User: The site on the bacterial ribonuclease VapC mixes many acidic side chains with exposed hydrophobic ones and a few arginines. How can a nanobody satisfy the charges while covering the greasy parts?

Target: MKLVDTSSWVEYLRDRESEAGDTVEVLVLSGEAAWCDITLVELWQGVRGAREKRELAAMEDEIEHVPVDATVWRLASKLALRSREKGLTVPLSDLVIAACAVAHGLELEHCDKHFDALLPLAKAL

Starting nanobody: QVQLVESGGGSVQPGGSLRLSCVVSGYDFSDYFNGWFRQVPGKGLEWVSGIRGSKETQYYADSVKGRFTISQDNAKNTVYLQMNSLKPEDTAMYYCAAGPRGSLRPGGFKYWGKGTQVTVSS

Predicted starting complex, target first:
Amino acid sequence: MKLVDTSSWVEYLRDRESEAGDTVEVLVLSGEAAWCDITLVELWQGVRGAREKRELAAMEDEIEHVPVDATVWRLASKLALRSREKGLTVPLSDLVIAACAVAHGLELEHCDKHFDALLPLAKAL
Amino acid sequence: QVQLVESGGGSVQPGGSLRLSCVVSGYDFSDYFNGWFRQVPGKGLEWVSGIRGSKETQYYADSVKGRFTISQDNAKNTVYLQMNSLKPEDTAMYYCAAGPRGSLRPGGFKYWGKGTQVTVSS
């Protein structure tokens, strides 16, 4: 099971071929895709047209939800401080998503460069 | 009218091979994600393999990687599943399915065959 970031979900929802979208499609078909609710909020912010709205609504009951619990929030807070110390400027959502993946021992499926720096920092905390 | 018709199922001993066929009519399947699912009685559907028709990119569940091969013949409108090194755990009803480009989940597969039984036992 992998936690899937907003960047990869967007590729999956688009009505076109992409390697990232195909990767997510395989994860969904095999029952191995997961998200946390902050990702879901980001997807609703960016959804395009009626087809994507309908599909996203159906997915809310079918895709595994990974909890953003107290452990995730504590790790996200430490990560926020550590990323600032390293001079990284990243969205709050990326901090929470990276912390969620690491706290639950999940690999993160993404195509956002922010995670290349965030994931090693989170794992070291 | 869209129809998918599976064939090639049967009984085989462990270690044996079978080739399943799915003949499609009513759409140009080169624009579709074509796939195989299986179901053991009393259990849910399990995705087995898929092929994205435009590039013929092949996808496999971990449980079948290295043993099963999916392919398609566009001239015959047929999707194949070559099953080698079969195990008792592969015993199931096998279904061919197709979803339009942009199908986003197993429930998004629009067209289904009636299935073909595969039995692997001594």
């Amino acid at each position: 099971m992998k936690l899937v970031d907003t960047s990869s979900w967007v590729e999956y929802l688009r009505d076109r071929e992409s390697e990232a979208g195909d990767t997510v499609e395989v994860l969904v078909l095999s029952g191995e895709a997961a998200w946390c609710d902050i990702t879901l909020v980001e997807l609703w912010q960016g959804v395009r047209g009626a087809r994507e709205k309908r599909e996203l609504a159906a997915m809310e009951d079918e895709i595994e939800h990974v909890p953003v619990d107290a452990t995730v929030w504590r790790l996200a807070s430490k990560l926020a401080l550590r990323s600032r110390e390293k001079g990284l400027t990243v969205p709050l959502s990326d901090l929470v998503i990276a912390a969620c993946a690491v706290a639950h021992g999940l690999e993160l499926e993404h195509c956002d460069k922010h995670f290349d720096a965030l994931l090693p920092l989170a794992k070291a905390l | 009218q869209v129809q998918l018709v599976e064939s090639g199922g049967g009984s085989v001993q462990p270690g044996g091979s079978l080739r399943l066929s799915c003949v499609v009519s009513g759409y140009d399947f080169s624009d579709y994600f074509n796939g195989w699912f299986r179901q053991v009685p009393g259990k849910g559907l399990e995705w087995v393999s898929g092929i994205r028709g435009s590039k013929e990119t092949q996808y496999y569940a971990d449980s079948v990687k290295g043993r099963f091969t999916i392919s398609q013949d566009n001239a015959k409108n047929t999707v194949y599943l070559q099953m080698n090194s079969l195990k008792p755990e592969d015993t199931a009803m096998y279904y061919c399915a197709a979803g339009p480009r942009g199908s986003l989940r197993p429930g998004g597969f629009k067209y289904w065959g009636k299935g073909t039984q595969v039995t692997v036992s001594s």

Expert: Successive candidates offer clues, each made from the best design so far, the current lead. However plausible, all structures and binding effects here are computed, not measured. Numbering is sequential along each chain, and replacements are always in the binder.

User: What does G102Y in CDR3 do?

Expert: The predicted effect is roughly neutral. Neither glycine nor tyrosine yields a reliable docking arrangement, so there are no contacts to interpret. The starting design stays.

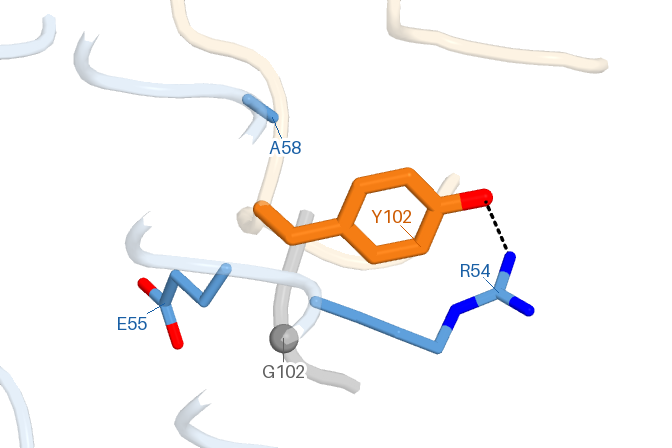
G102Y near target R54, E55 and A58, with the old binder overlaid on the new pose, the old side chain gray, the new orange and target residues blue. Only one of the repeated predictions is pictured each time, with dashes for its possible hydrogen bonds; only those that persist from model to model count as bonds in the text.

User: What about F33R in CDR1 with S103V in CDR3?

Expert: The pair is predicted to stabilize the complex and becomes the current lead. A defined pose emerges, with R33 forming a salt bridge to target E25 and V103 resting against target E55. Either the complementary charge or the added nonpolar surface could be responsible.

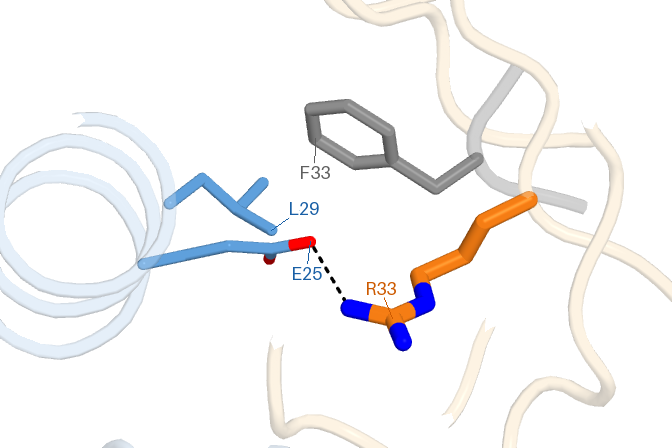
F33R beside target E25 and L29.

User: And R33Y together with R105K in CDR3?

Expert: The predicted effect is negative, so neither is kept. Y33 lies against target L29 instead of pairing with E25. Binder R105 bridges to target E55 and E62, whereas lysine only grazes V28 in a shifted pose. Those lost charge pairs probably outweigh a new one between binder R101 and target D15.

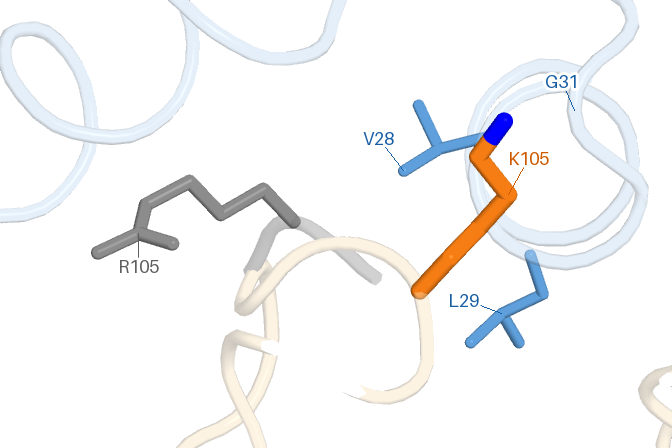
R105K near target V28, L29 and G31, with the old binder overlaid on the new pose.

User: How does L104V in CDR3 fare?

Expert: Its predicted effect is positive, and it carries forward. Leucine leans on target Y12, while valine hydrogen-bonds to Y12 through its backbone and contacts target E25 and L29. Binder V103 also reaches Y12. The shorter side chain may seat the loop better, although binder G102 loses a backbone hydrogen bond to target R51.

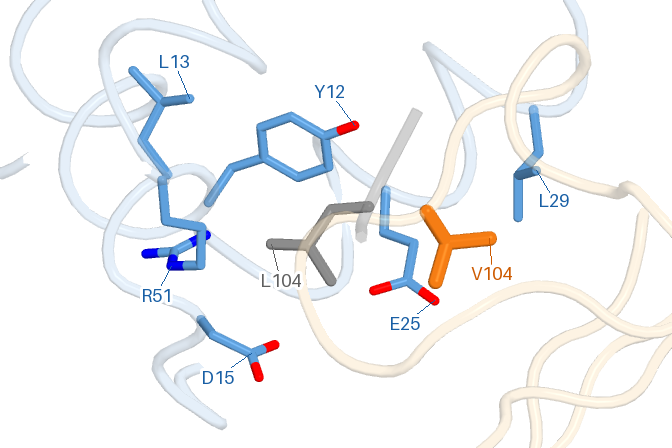
L104V among target Y12, E25 and L29.

User: What happens with R33K plus G107D in CDR3?

Expert: This candidate is predicted to destabilize the complex and is dropped. In the current lead, R33 pairs with target D15 and E25; lysine keeps only E25. G107 skims target E62, but aspartate finds no lasting partner. Losing arginine's broad charged group could hurt, as could bringing an acid toward an acidic surface.

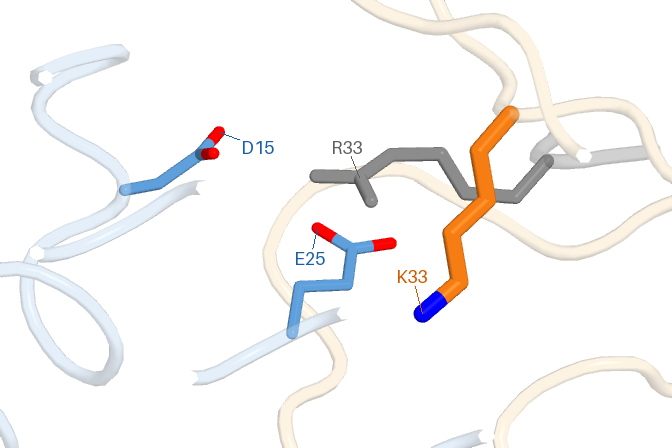
R33K with target D15 and E25.

User: Suppose R52Y and K55Y in CDR2 come with R105Q?

Expert: The predicted effect is strongly negative, and the current lead stands. No dependable pose remains. Beforehand, R52 pairs with target D15, E17 and E25, K55 touches E17, and R105 pairs with E55 and E62. Removing so much positive charge plausibly leaves both loops unanchored.

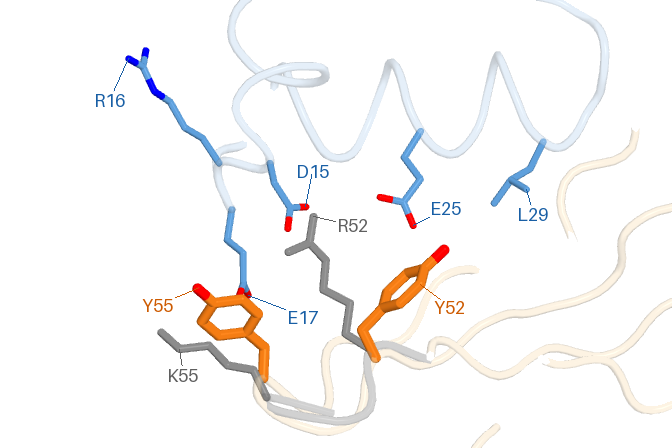
R52Y and K55Y overlaid on the earlier pose, near target D15, E17 and E25.

User: What does R33Y do alone?

Expert: It is predicted to destabilize the complex, so arginine stays. Tyrosine touches and hydrogen-bonds to target E25, but cannot reproduce the salt bridges to D15 and E25. The pose moves, and binder V103 and V104 lose contacts with target Y12. A neutral hydrogen bond seems a poor substitute here.

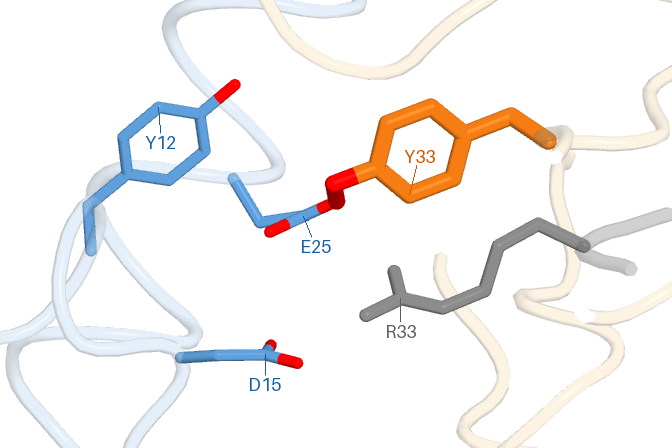
R33Y near target Y12, D15 and E25.

User: And G102S with V103A?

Expert: Little change is predicted, and the current lead is retained. V103 contacts target Y12, L13 and E55, whereas alanine merely brushes E55. Position 102 goes from skimming target D15 to resting on R51, so gains and losses may cancel.

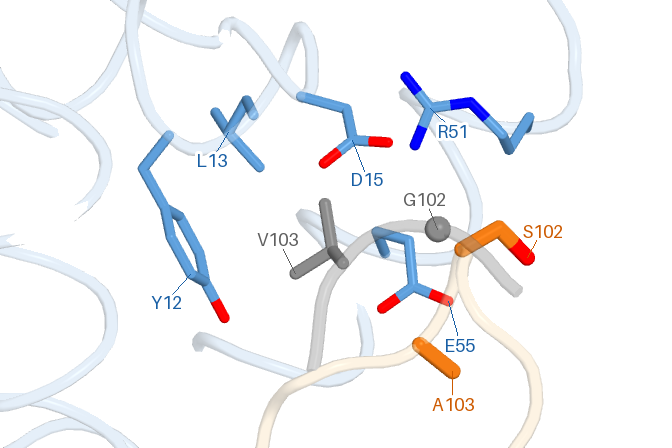
G102S and V103A with target Y12, L13, D15, R51 and E55.

User: How about Y59R in CDR2, with R105Y and P106W in CDR3?

Expert: Together they have a negative predicted effect and are discarded. R59 exchanges tyrosine's hydrogen bond to target D22 for a salt bridge but loses contact with E25. Y105 touches target V28 and E62 without arginine's salt bridges. P106 fits against target V28 and L29, while the bulkier tryptophan hardly reaches L29. Any of these losses could contribute.

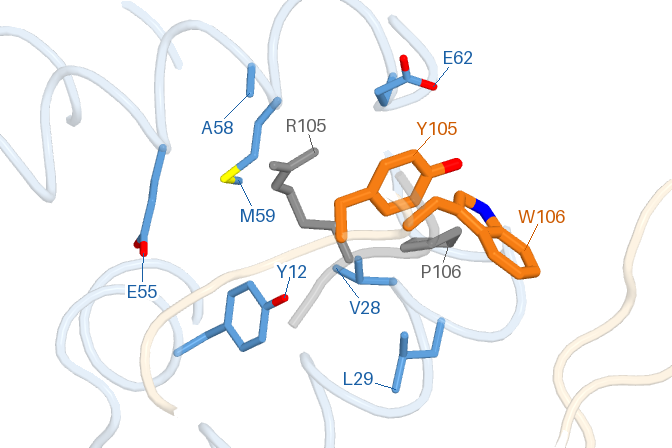
R105Y and P106W near target V28, L29, E55 and E62.

User: What about R52M?

Expert: The replacement is predicted to destabilize the complex, so R52 remains. Methionine settles against target E25 and V26, giving up salt bridges to D15, E17 and E25. The binder shifts, and its Y59 loses a hydrogen bond to target D22. This acidic cluster appears to need charge as well as reach.

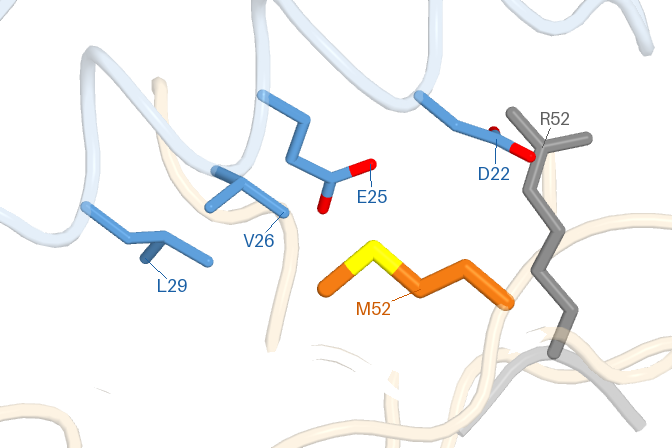
R52M near target D22, E25 and V26, with the old binder overlaid on the new pose.

User: What follows from F29I in CDR1, K55S and G102R?

Expert: The predicted effect is positive, making this the current lead. Binder position 29 has no persistent target contact either way. S55 hydrogen-bonds to target E17, which lysine simply lies against. R102 replaces glycine's glancing contact with target D15 by packing against target R51, despite their like charges. The hydrogen bond or the packing may help, but neither is isolated.

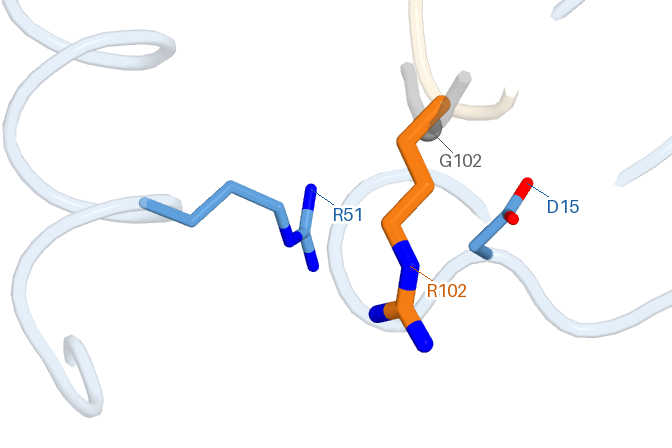
G102R with target D15 and R51.

User: And P106S?

Expert: Serine is predicted to destabilize the complex and is not adopted. Proline's contacts with target V28 and L29 vanish, the pose changes, and binder R105 loses its salt bridge to target E55. The ring probably supplies both hydrophobic cover and a useful loop shape.

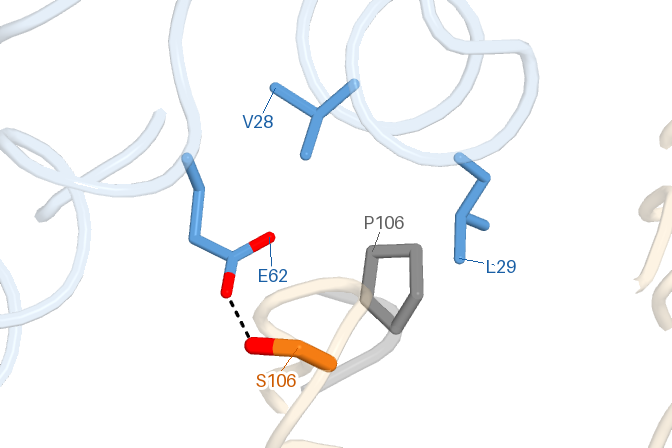
P106S near target V28, L29 and E62.

User: How does R105Y do alongside P106M?

Expert: The predicted effect is negative, leaving the current lead in place. Y105 lies against target A58 and M59, forfeiting the salt bridges to E55 and E62. M106 loses proline's packing and only grazes target L29 and E62. Nonpolar bulk apparently cannot make up the difference.

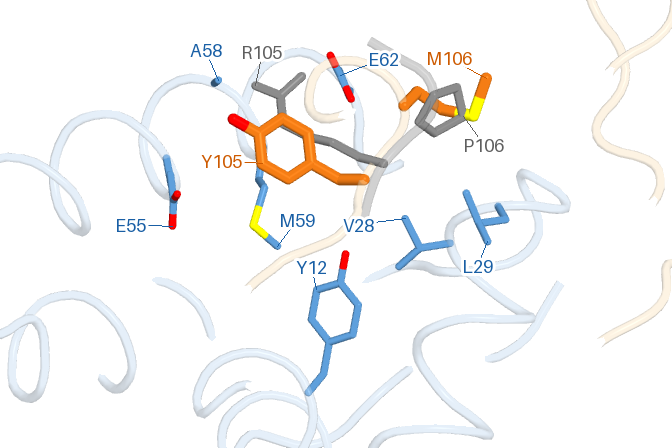
R105Y and P106M among target L29, E55, A58, M59 and E62.

User: What about R52L with Y59Q?

Expert: They are predicted to destabilize the complex greatly, and both are dropped. L52 still touches target E17 but cannot form salt bridges. Q59 keeps target V26 while losing tyrosine's hydrogen bond to D22 and its packing against D22 and E25. Much of CDR2's modelled grip seems to go at once.

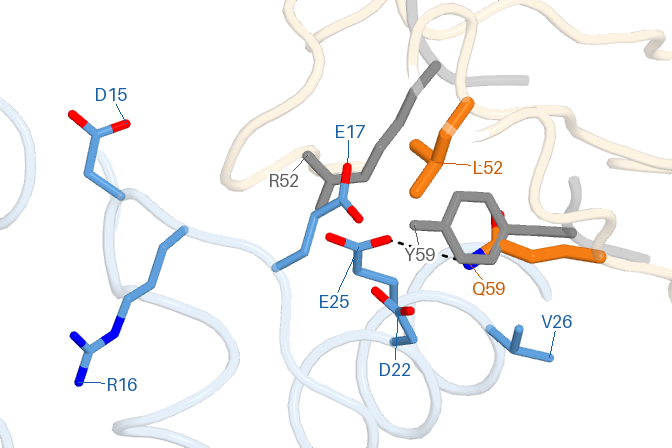
R52L and Y59Q with target D15, E17, D22, E25 and V26.

User: And R102K with P106H?

Expert: Here the predicted effect is strongly negative, so neither carries forward. K102 leaves target R51 for Y12 and E55, hydrogen-bonding to the Y12 backbone. H106 abandons target V28 and L29 and scarcely meets E62. In the shifted pose, binder R33 and R52 both lose target D15, suggesting disruption beyond CDR3.

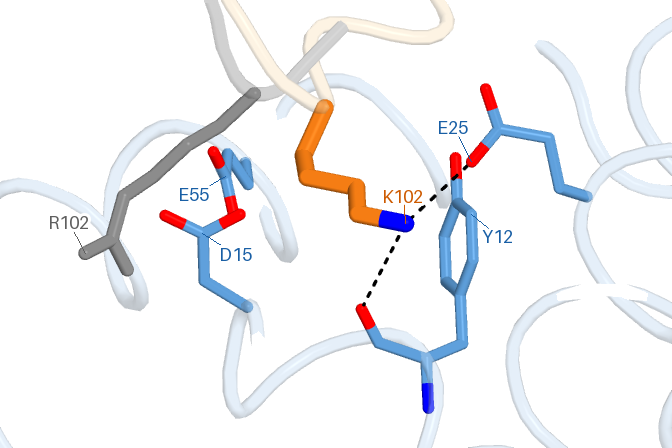
R102K near target Y12, D15 and E55, with the old binder overlaid on the new pose.

User: What does G108S in CDR3 do?

Expert: It is predicted to stabilize the complex and is kept. Neither glycine nor serine makes a lasting target contact. Elsewhere, binder V104 regains target L29, binder R52 trades target D15 and E25 for D22, and binder R33 loses D15. These mixed changes do not explain the gain.

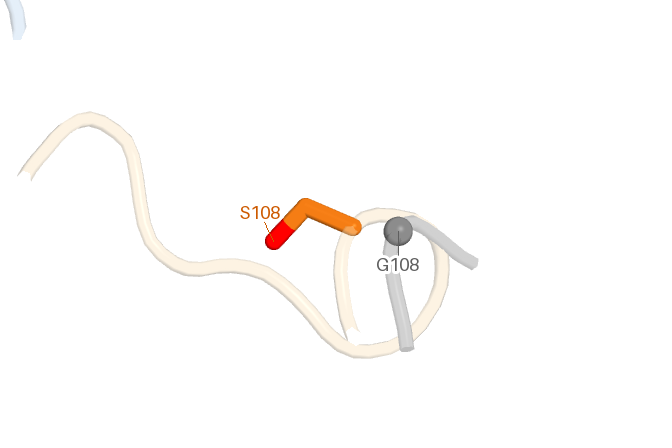
G108S, with no target residue close enough to draw.

User: Which design comes out best overall?

Expert: The one carrying F29I, F33R, K55S, G102R, S103V, L104V and G108S. Its predicted binding is far better than the starting nanobody's, with moderate confidence in the modelled interface.

Final nanobody: QVQLVESGGGSVQPGGSLRLSCVVSGYDISDYRNGWFRQVPGKGLEWVSGIRGSSETQYYADSVKGRFTISQDNAKNTVYLQMNSLKPEDTAMYYCAAGPRRVVRPGSFKYWGKGTQVTVSS

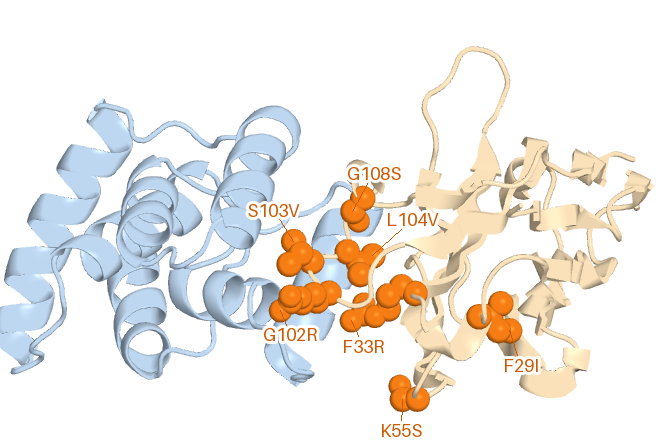
The final complex, with the target pale blue, the binder pale orange and side chains that differ from the start as orange spheres.

User: So what does this target want from a binder?

Expert: The predictions favor arginines facing its acids: binder R33 at target E25, R52 at target E17 and D22, and R105 at target E55 and E62. Single replacements support the first two, while R105 changes only in combinations. Binder Y59 adds a hydrogen bond to target D22 and an aromatic face against V26.

Between the charges, they favor compact nonpolar side chains, with binder V103, V104 and P106 covering target Y12, L13 and L29. The binder's framework W47 extends that cover to target V26. Like charges appear tolerable where binder R102, which also pairs with target D15, approaches target R51, and where binder D62 nears target E32.

The predictions argue against neutralizing the anchoring arginines, returning to the longer leucine at binder position 104, or giving up P106. Nor do they support treating lysine as equivalent to arginine, since every candidate with that swap fares worse, although each also carries another replacement.